# Side-chain swaps in a minibinder against nitrogen regulatory protein P-II

The target is nitrogen regulatory protein P-II from Phyllobacteriaceae, one of a family of signalling proteins that regulate nitrogen metabolism.

Target sequence: MHTYAKKQIQIICERPILKRVQRHLTQAGVKGFTVFPALSGSGSEGEWDREGMIGDAGQMVMVLVVLDPQDLDRVLADIFDVVSAQMGVITISDVEVVRPERF

The site combines a positively charged helical stretch, a second helix, a strand residue and nearby loops. The 93-residue binder faces it mainly with helices 2 and 3.

Starting binder: MLKVTFPKTKVDPNEPGEIEFIVPEELGKLMLAIIKYADELVAKNPKLSEKQRRRIYRLALDFMEYIRDNPDLDPKETLELAQRIIQRVAAQN

Folding the sequences together gives this model.
């Protein structure tokens, strides 16, 4: 078993801008991403919640991207302006990706 | 059906033409309300940079596309969310 050093980006954004985030990722050559729904959250600008008052438009999502370290700055430049105008956040982590090595 | 048009130059000054949405009347009225809010916000804030103005209109466009693609949405909640997110750009001065 072999591990490979990569960067992981987590992008939290409102659902109405998700399609634009996805387009930017695709145009930047990102090979894949996964979108996760969020149930609720709290931040410096207040709380949001799907229950009781906020429909699908109010839901936050998290987009998970794993990419090569050399691509990080370029991909961030493409998505930062999209995300910075809303309640979201972008986090970056150093990760190791596991691959089957030998067959 | 209602036709809603959006000038491309509002988001990219080098891109002429319009984007057209042909949608049921309720959805079209929601789109128009979001455009009106963006226009009023820009007019009320003459100190906004060109970049901030373009971001406001790009968010409005994001919402129009979202509305077109999600016809079962709640119009009141969608309008409130659009206004909140768009207003945040103006407050980033």
């Amino acid at each position: 078993m072999h591990t490979y050093a990569k960067k992981q980006i987590q992008i939290i954004c409102e659902r109405p801008i998700l399609k634009r985030v996805q387009r930017h990722l695709t145009q930047a050559g990102v090979k894949g991403f996964t979108v996760f729904p969020a149930l609720s959250g709290s931040g410096s600008e207040g709380e949001w919640d799907r229950e009781g008052m906020i429909g699908d438009a109010g839901q936050m999502v998290m987009v998970l991207v794993v990419l090569d370290p050399q691509d990080l700055d370029r991909v961030l430049a493409d998505i930062f302006d999209v995300v910075s105008a809303q309640m979201g956040v972008i986090t970056i982590s150093d990760v190791e990706v596991v691959r089957p090595e030998r067959f | 059906m209602l036709k809603v048009t959006f000038p491309k130059t509002k988001v990219d000054p080098n891109e002429p033409g319009e984007i057209e949405f042909i949608v049921p009347e309720e959805l079209g009225k929601l789109m128009l309300a979001i455009i009106k809010y963006a226009d009023e916000l820009v007019a009320k804030n003459p100190k906004l940079s060109e970049k901030q103005r373009r971001r406001i209109y790009r968010l409005a466009l994001d919402f129009m596309e979202y509305i077109r693609d999600n016809p079962d949405l709640d119009p009141k909640e969608t309008l409130e969310l659009a206004q909140r997110i768009i207003q945040r750009v103006a407050a980033q001065n």

All structures and outcomes here are computed predictions rather than measurements, and real binding may differ. Each round applies swaps to the current lead, initially the starting binder, and they carry forward only when the variant takes the lead.

## Round 1

Q: True or false: E77->L would cost the binder some of its predicted binding.

A: False; predicted binding is retained, and the lead stays. The helix 3 glutamate rests against target I54, while leucine only grazes target M53 and I54. This loop contact appears to matter little.

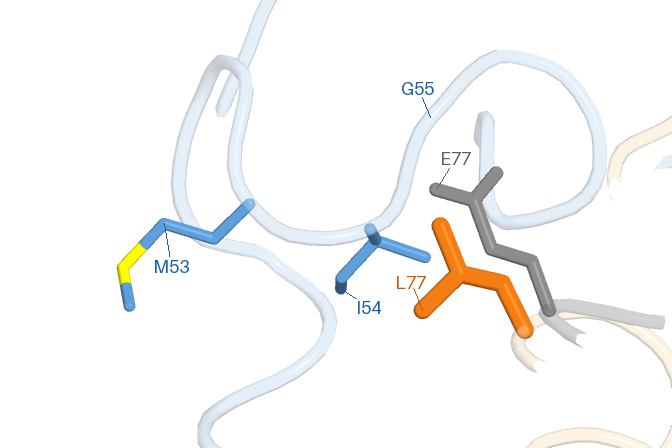
E77->L, with the old side chain gray, the new one orange, and target M53, I54 and G55 blue. Each close-up shows one of several predicted models, with close polar atoms joined by dashes; the text counts only contacts that most of the models share.

## Round 2

Q: Rate I85->Y: helps, hurts, or neutral?

A: It hurts predicted binding. The helix 3 isoleucine sits against target E14, and with tyrosine the binder cannot be placed reliably. A rigid aromatic ring may be too bulky here.

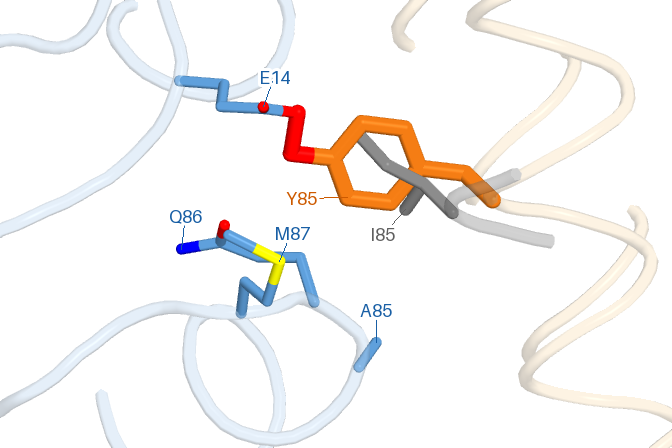
I85->Y beside target E14, A85, Q86 and M87.

## Round 3

Q: Would F63->W/D69->S strengthen how the binder grips the target?

A: No, the modelled grip weakens. In the lead's helix 2, F63 lies against target P16 and D69 forms a salt bridge with target K19. The variant's placement is uncertain; the larger ring, the missing charge or both could be responsible.

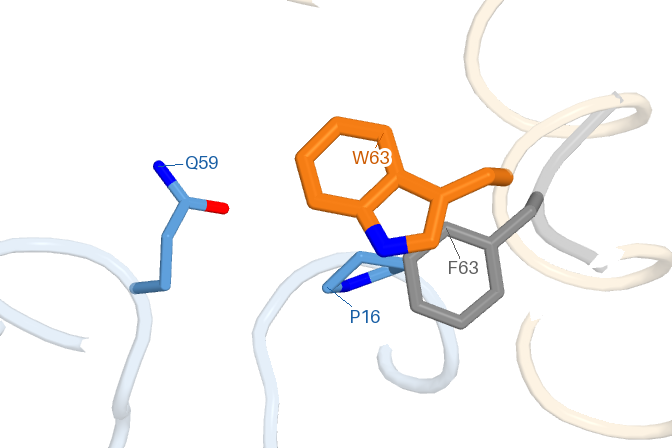
F63->W beside target P16 and Q59.

## Round 4

Q: If R88->M/V89->L were made, would you call the result a stronger or weaker binder?

A: Much weaker, by prediction. On helix 3, R88 pairs with target E14 and E45 and leans on target M87, while V89 meets target A85. The variant has no dependable pose. Losing the salt bridges is a plausible cause, but leucine may contribute.

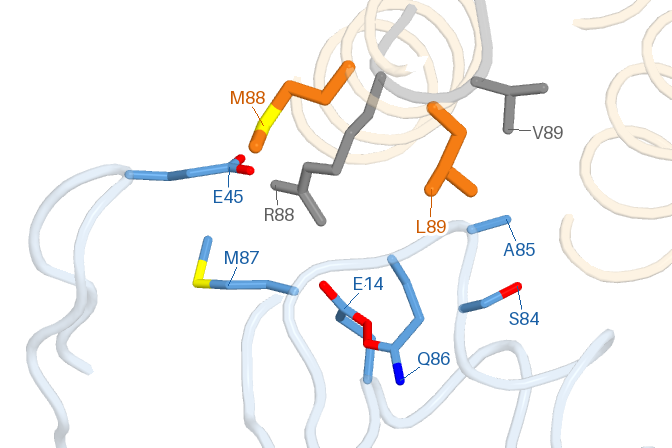
R88->M/V89->L laid onto the earlier pose, near target E14, E45, A85 and M87.

## Round 5

Q: True or false: Y66->V would cost the binder some of its predicted binding.

A: True, much predicted binding is lost. The helix 2 tyrosine covers target R15, P16 and A57 and hydrogen-bonds to the A57 backbone. Valine has neither the reach nor the hydroxyl, which may explain why no clear arrangement emerges.

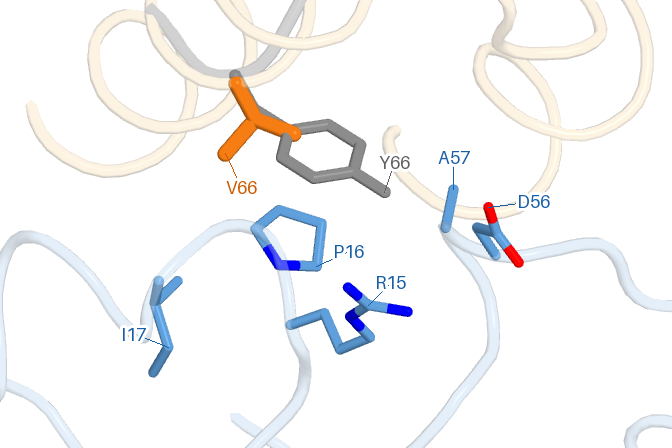
Y66->V laid onto the earlier pose, near target R15, P16 and A57.

## Round 6

Q: Rate R55->E: helps, hurts, or neutral?

A: It helps predicted binding, and the variant becomes the current lead. This helix 2 position trades a salt bridge with target D81 for one with target R20, suggesting that the basic helix welcomes another acid. Binder R88 also gains a hydrogen bond to target Q86 and stops pressing against target E45.

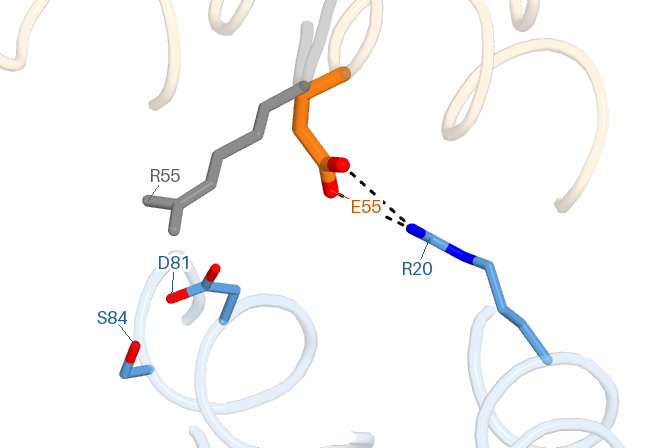
R55->E beside target R20, D81 and S84.

## Round 7

Q: Would R58->E/L59->E strengthen how the binder grips the target?

A: No, the predicted grip weakens sharply. On helix 2, R58 lies against target R20 despite their like charges, and L59 contacts target Q86. The variant cannot be positioned with confidence. It may crowd too many acids together or miss the leucine's nonpolar surface.

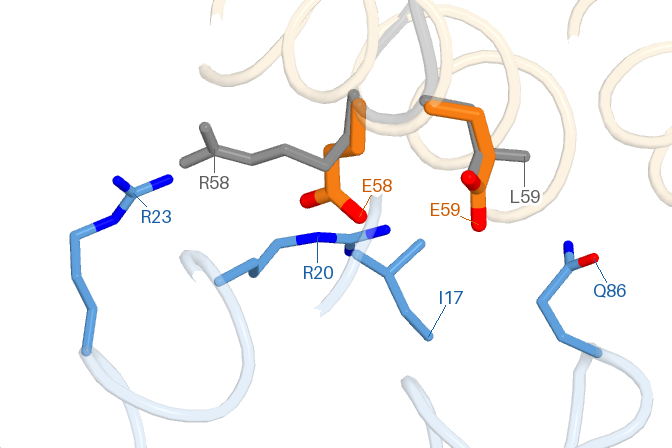
R58->E/L59->E laid onto the earlier pose, near target I17, R20, R23 and Q86.

## Round 8

Q: With E65->H, would you expect a stronger or weaker binder?

A: Neither; predicted binding is comparable, and the lead stays. The helix 2 glutamate pairs with target R23, whereas histidine finds no lasting partner. That bridge may be dispensable, or offset by new contacts from binder L81 and Q92 to target P16 and A85, respectively.

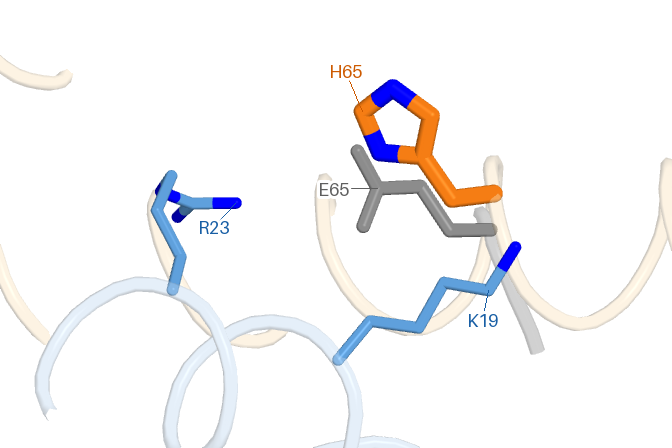
E65->H beside target K19 and R23.

## Round 9

Q: True or false: R88->Q would cost the binder some of its predicted binding.

A: True, predicted binding is lost. Arginine bridges to target E14, hydrogen-bonds to target Q86 and rests on target M87. Glutamine can still form hydrogen bonds, yet leaves the pose uncertain, so charge and length probably matter.

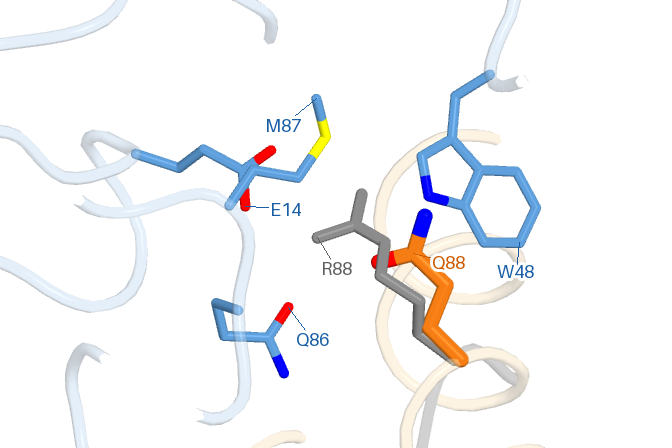
R88->Q laid onto the earlier pose, near target E14, Q86 and M87.

## Round 10

Q: Rate R58->Q/V89->I: helps, hurts, or neutral?

A: The pair helps computed binding and enters the current lead. Glutamine keeps the contact with target R20 without the like charge, while isoleucine, much like valine, only skims the target near Q86.

Binder R84 and R88 gain salt bridges to target E45, and binder L81 meets target P16, though binder Q92 loses its hydrogen bond to the target A85 backbone. Reduced repulsion is plausible, but neither swap can be credited alone.

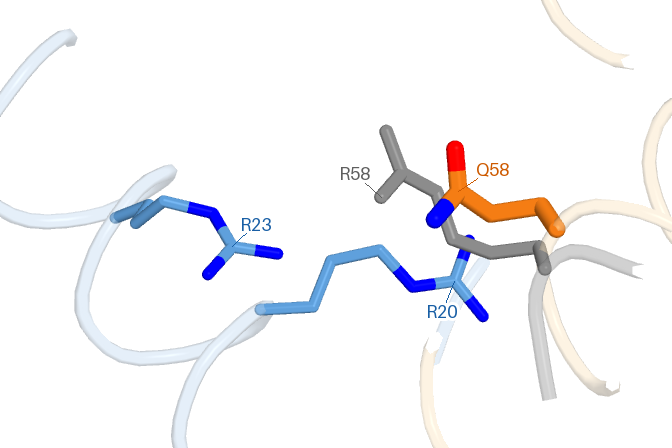
R58->Q beside target R20 and R23.

## Round 11

Q: Would L81->I strengthen how the binder grips the target?

A: No, the modelled grip is far weaker. This helix 3 side chain moves from target P16 to A57. Binder Q58 and D62 give up packing against target R20 and engage R23, binder E65 pairs with target K19, and binder K51 loses its bridge to target D81. Branching nearer the backbone seems to disturb the fit well beyond one residue.

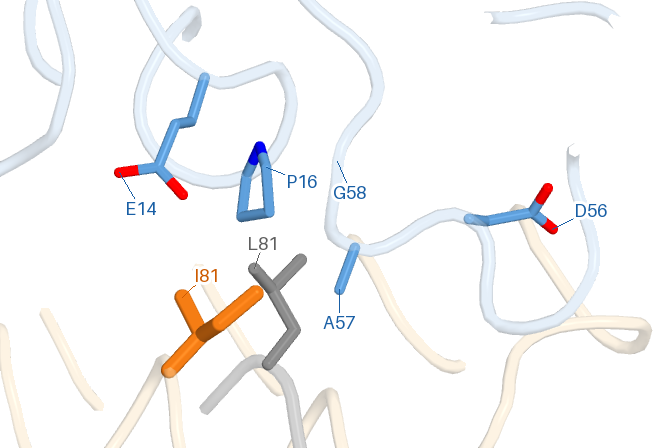
L81->I beside target E14, P16 and A57.

## Round 12

Q: If Y66->V were made in the current lead, would the binder be stronger or weaker?

A: Much weaker again in the prediction. Tyrosine lies over target R15 and P16 here, and valine yields no trustworthy pose. The swaps carried forward apparently cannot compensate for the ring.

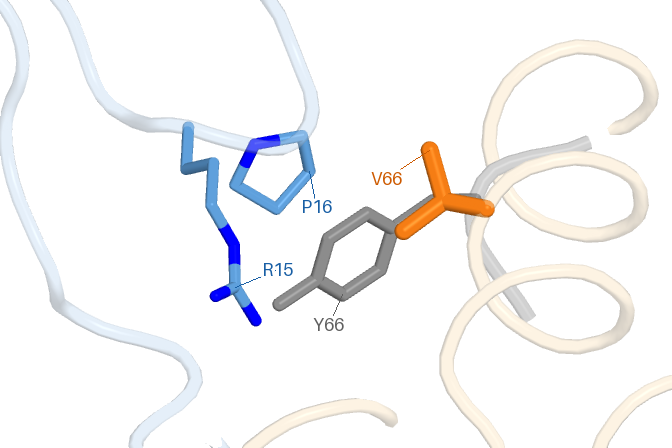
Y66->V beside target R15 and P16.

## Round 13

Q: True or false: R88->Y would cost the binder some of its predicted binding.

A: True, predicted binding drops. Arginine's bridges to target E14 and E45 disappear, and tyrosine instead lies along target D81, S84 and A85, hydrogen-bonding to D81. The binder shifts, with the same helix 2 contact changes as in round 11. The new contacts seem a poor exchange for charge pairing.

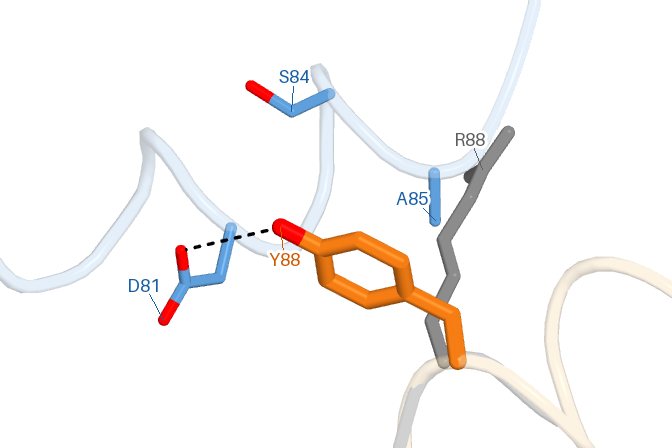
R88->Y with the old binder laid onto the new pose, near target D81, S84 and A85.

## Round 14

Q: Rate I85->M: helps, hurts, or neutral?

A: It helps modelled binding and joins the current lead. Methionine keeps the contacts with target E14 and Q86, including a hydrogen bond from its backbone to Q86, and also reaches target P16. Binder L73 meets target D56, while binder R84 and R88 lose their bridges to target E45. A flexible, unbranched chain may fit where tyrosine does not.

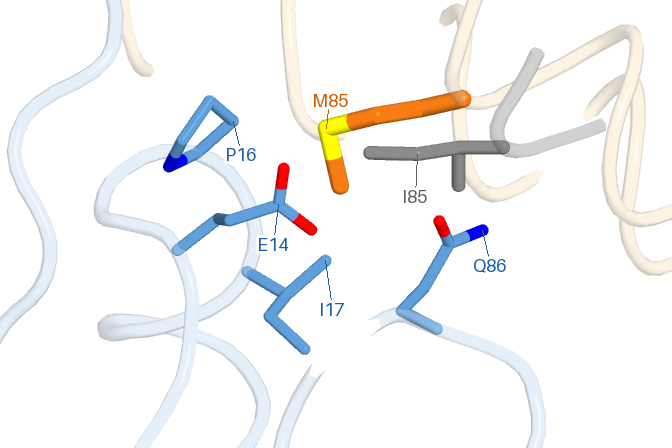
I85->M beside target E14, P16, I17 and Q86.

## Round 15

Q: Would I86->M/I89->V strengthen how the binder grips the target?

A: No, predicted binding stays roughly where it was, and the lead is unchanged. Binder position 86 has no consistent target contact with either residue, and 89 only brushes target A85 and Q86. Binder Q92 settles against target A85 without evident benefit.

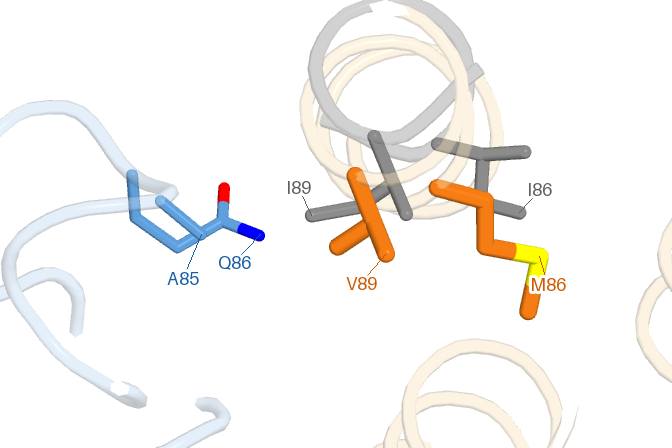
I86->M/I89->V beside target A85 and Q86.

## Round 16

Q: If D62->M were made, would you call the result a stronger or weaker binder?

A: Far weaker, as computed. The helix 2 aspartate forms a salt bridge with target R20; methionine touches target I17 and R20 but offers no charge. Binder E55 and Q58 also lose hold of R20, and binder Y66 loses a hydrogen bond to the target D56 backbone, though binder E77 gains contact with target I54. The aspartate probably organizes the group around R20.

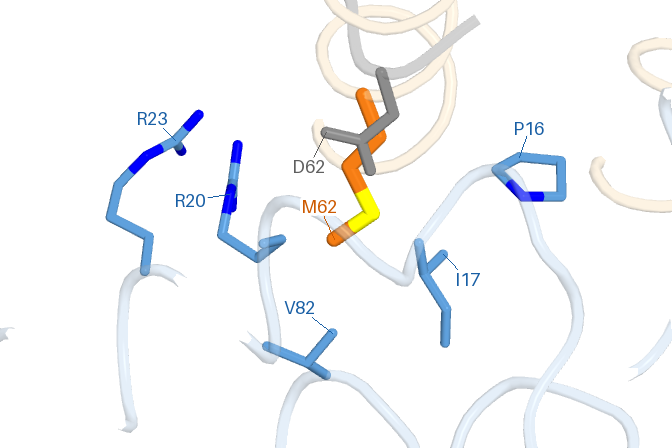
D62->M beside target I17, R20 and R23.

## Round 17

Q: True or false: Y66->R/Q92->A would cost the binder some of its predicted binding.

A: True, and the predicted loss is large. Binder Y66 covers target R15 and P16 and hydrogen-bonds to the target backbone at D56 and A57, while Q92, in a binder loop, hardly reaches target A85. The variant has no reliable placement. Replacing the ring with a positive charge near R15 is the likelier cause, although the swaps are not separated.

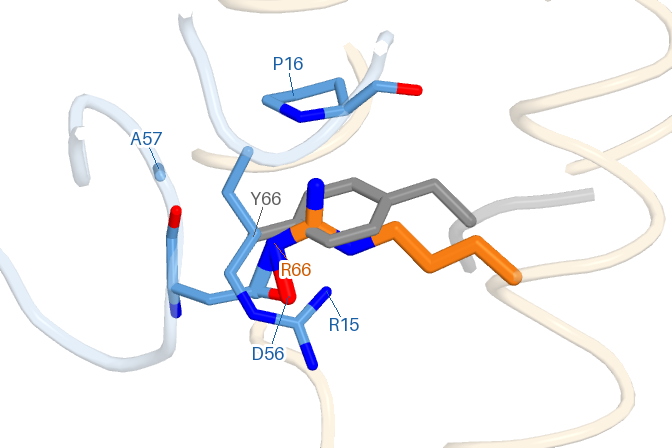
Y66->R beside target R15, P16, D56 and A57.

## Round 18

Q: Rate Q58->R: helps, hurts, or neutral?

A: Neutral for predicted binding, so the lead stays. Both residues lie against target R20. Arginine restores the like charge there, while binder R88 regains its bridge to target E45. This casts doubt on reduced repulsion as the whole explanation for round 10.

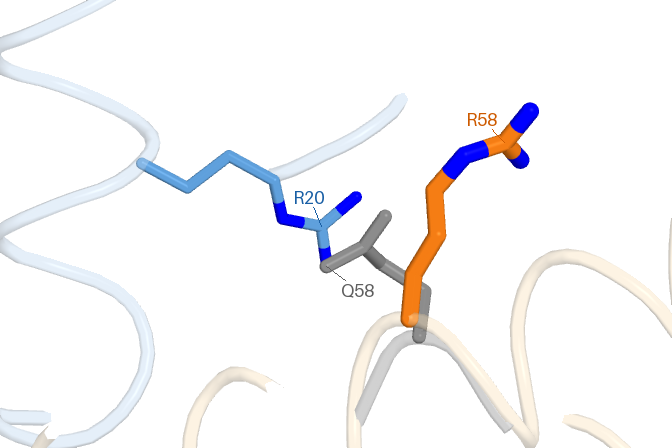
Q58->R beside target R20.

## What this target wants from a binder

The best design carries R55->E/R58->Q/I85->M/V89->I. It ranks far above the start, and its interface is predicted with confidence.

Final binder: MLKVTFPKTKVDPNEPGEIEFIVPEELGKLMLAIIKYADELVAKNPKLSEKQRREIYQLALDFMEYIRDNPDLDPKETLELAQRMIQRIAAQN

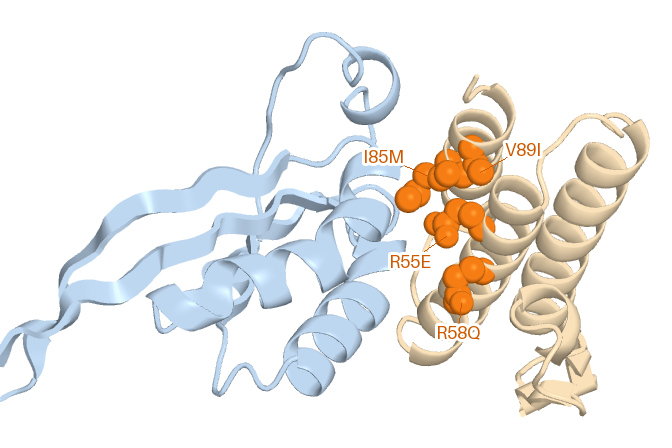
The final complex, with the target pale blue, the binder pale orange, and side chains that differ from the start as orange spheres.

The predictions favor acids at binder positions 55 and 62, both paired with target R20. Around target P16, they favor a close-fitting nonpolar group of binder F63, Y66, L81 and M85, with the tyrosine also hydrogen-bonding to the target's loop backbone. At binder position 88 they favor arginine, which spans target E14, Q86 and M87.

Binder positions 65 and 77 tolerate the swaps tried, as does the pair I86->M/I89->V, and position 58 accepts glutamine or arginine. The predictions argue against removing the ring at 66, the charge at 62 or the arginine at 88, and against isoleucine at 81 or tyrosine at 85. They also disfavor F63->W/D69->S and R58->E/L59->E as pairs, so even beside a basic helix, added acids appear to need the proper position.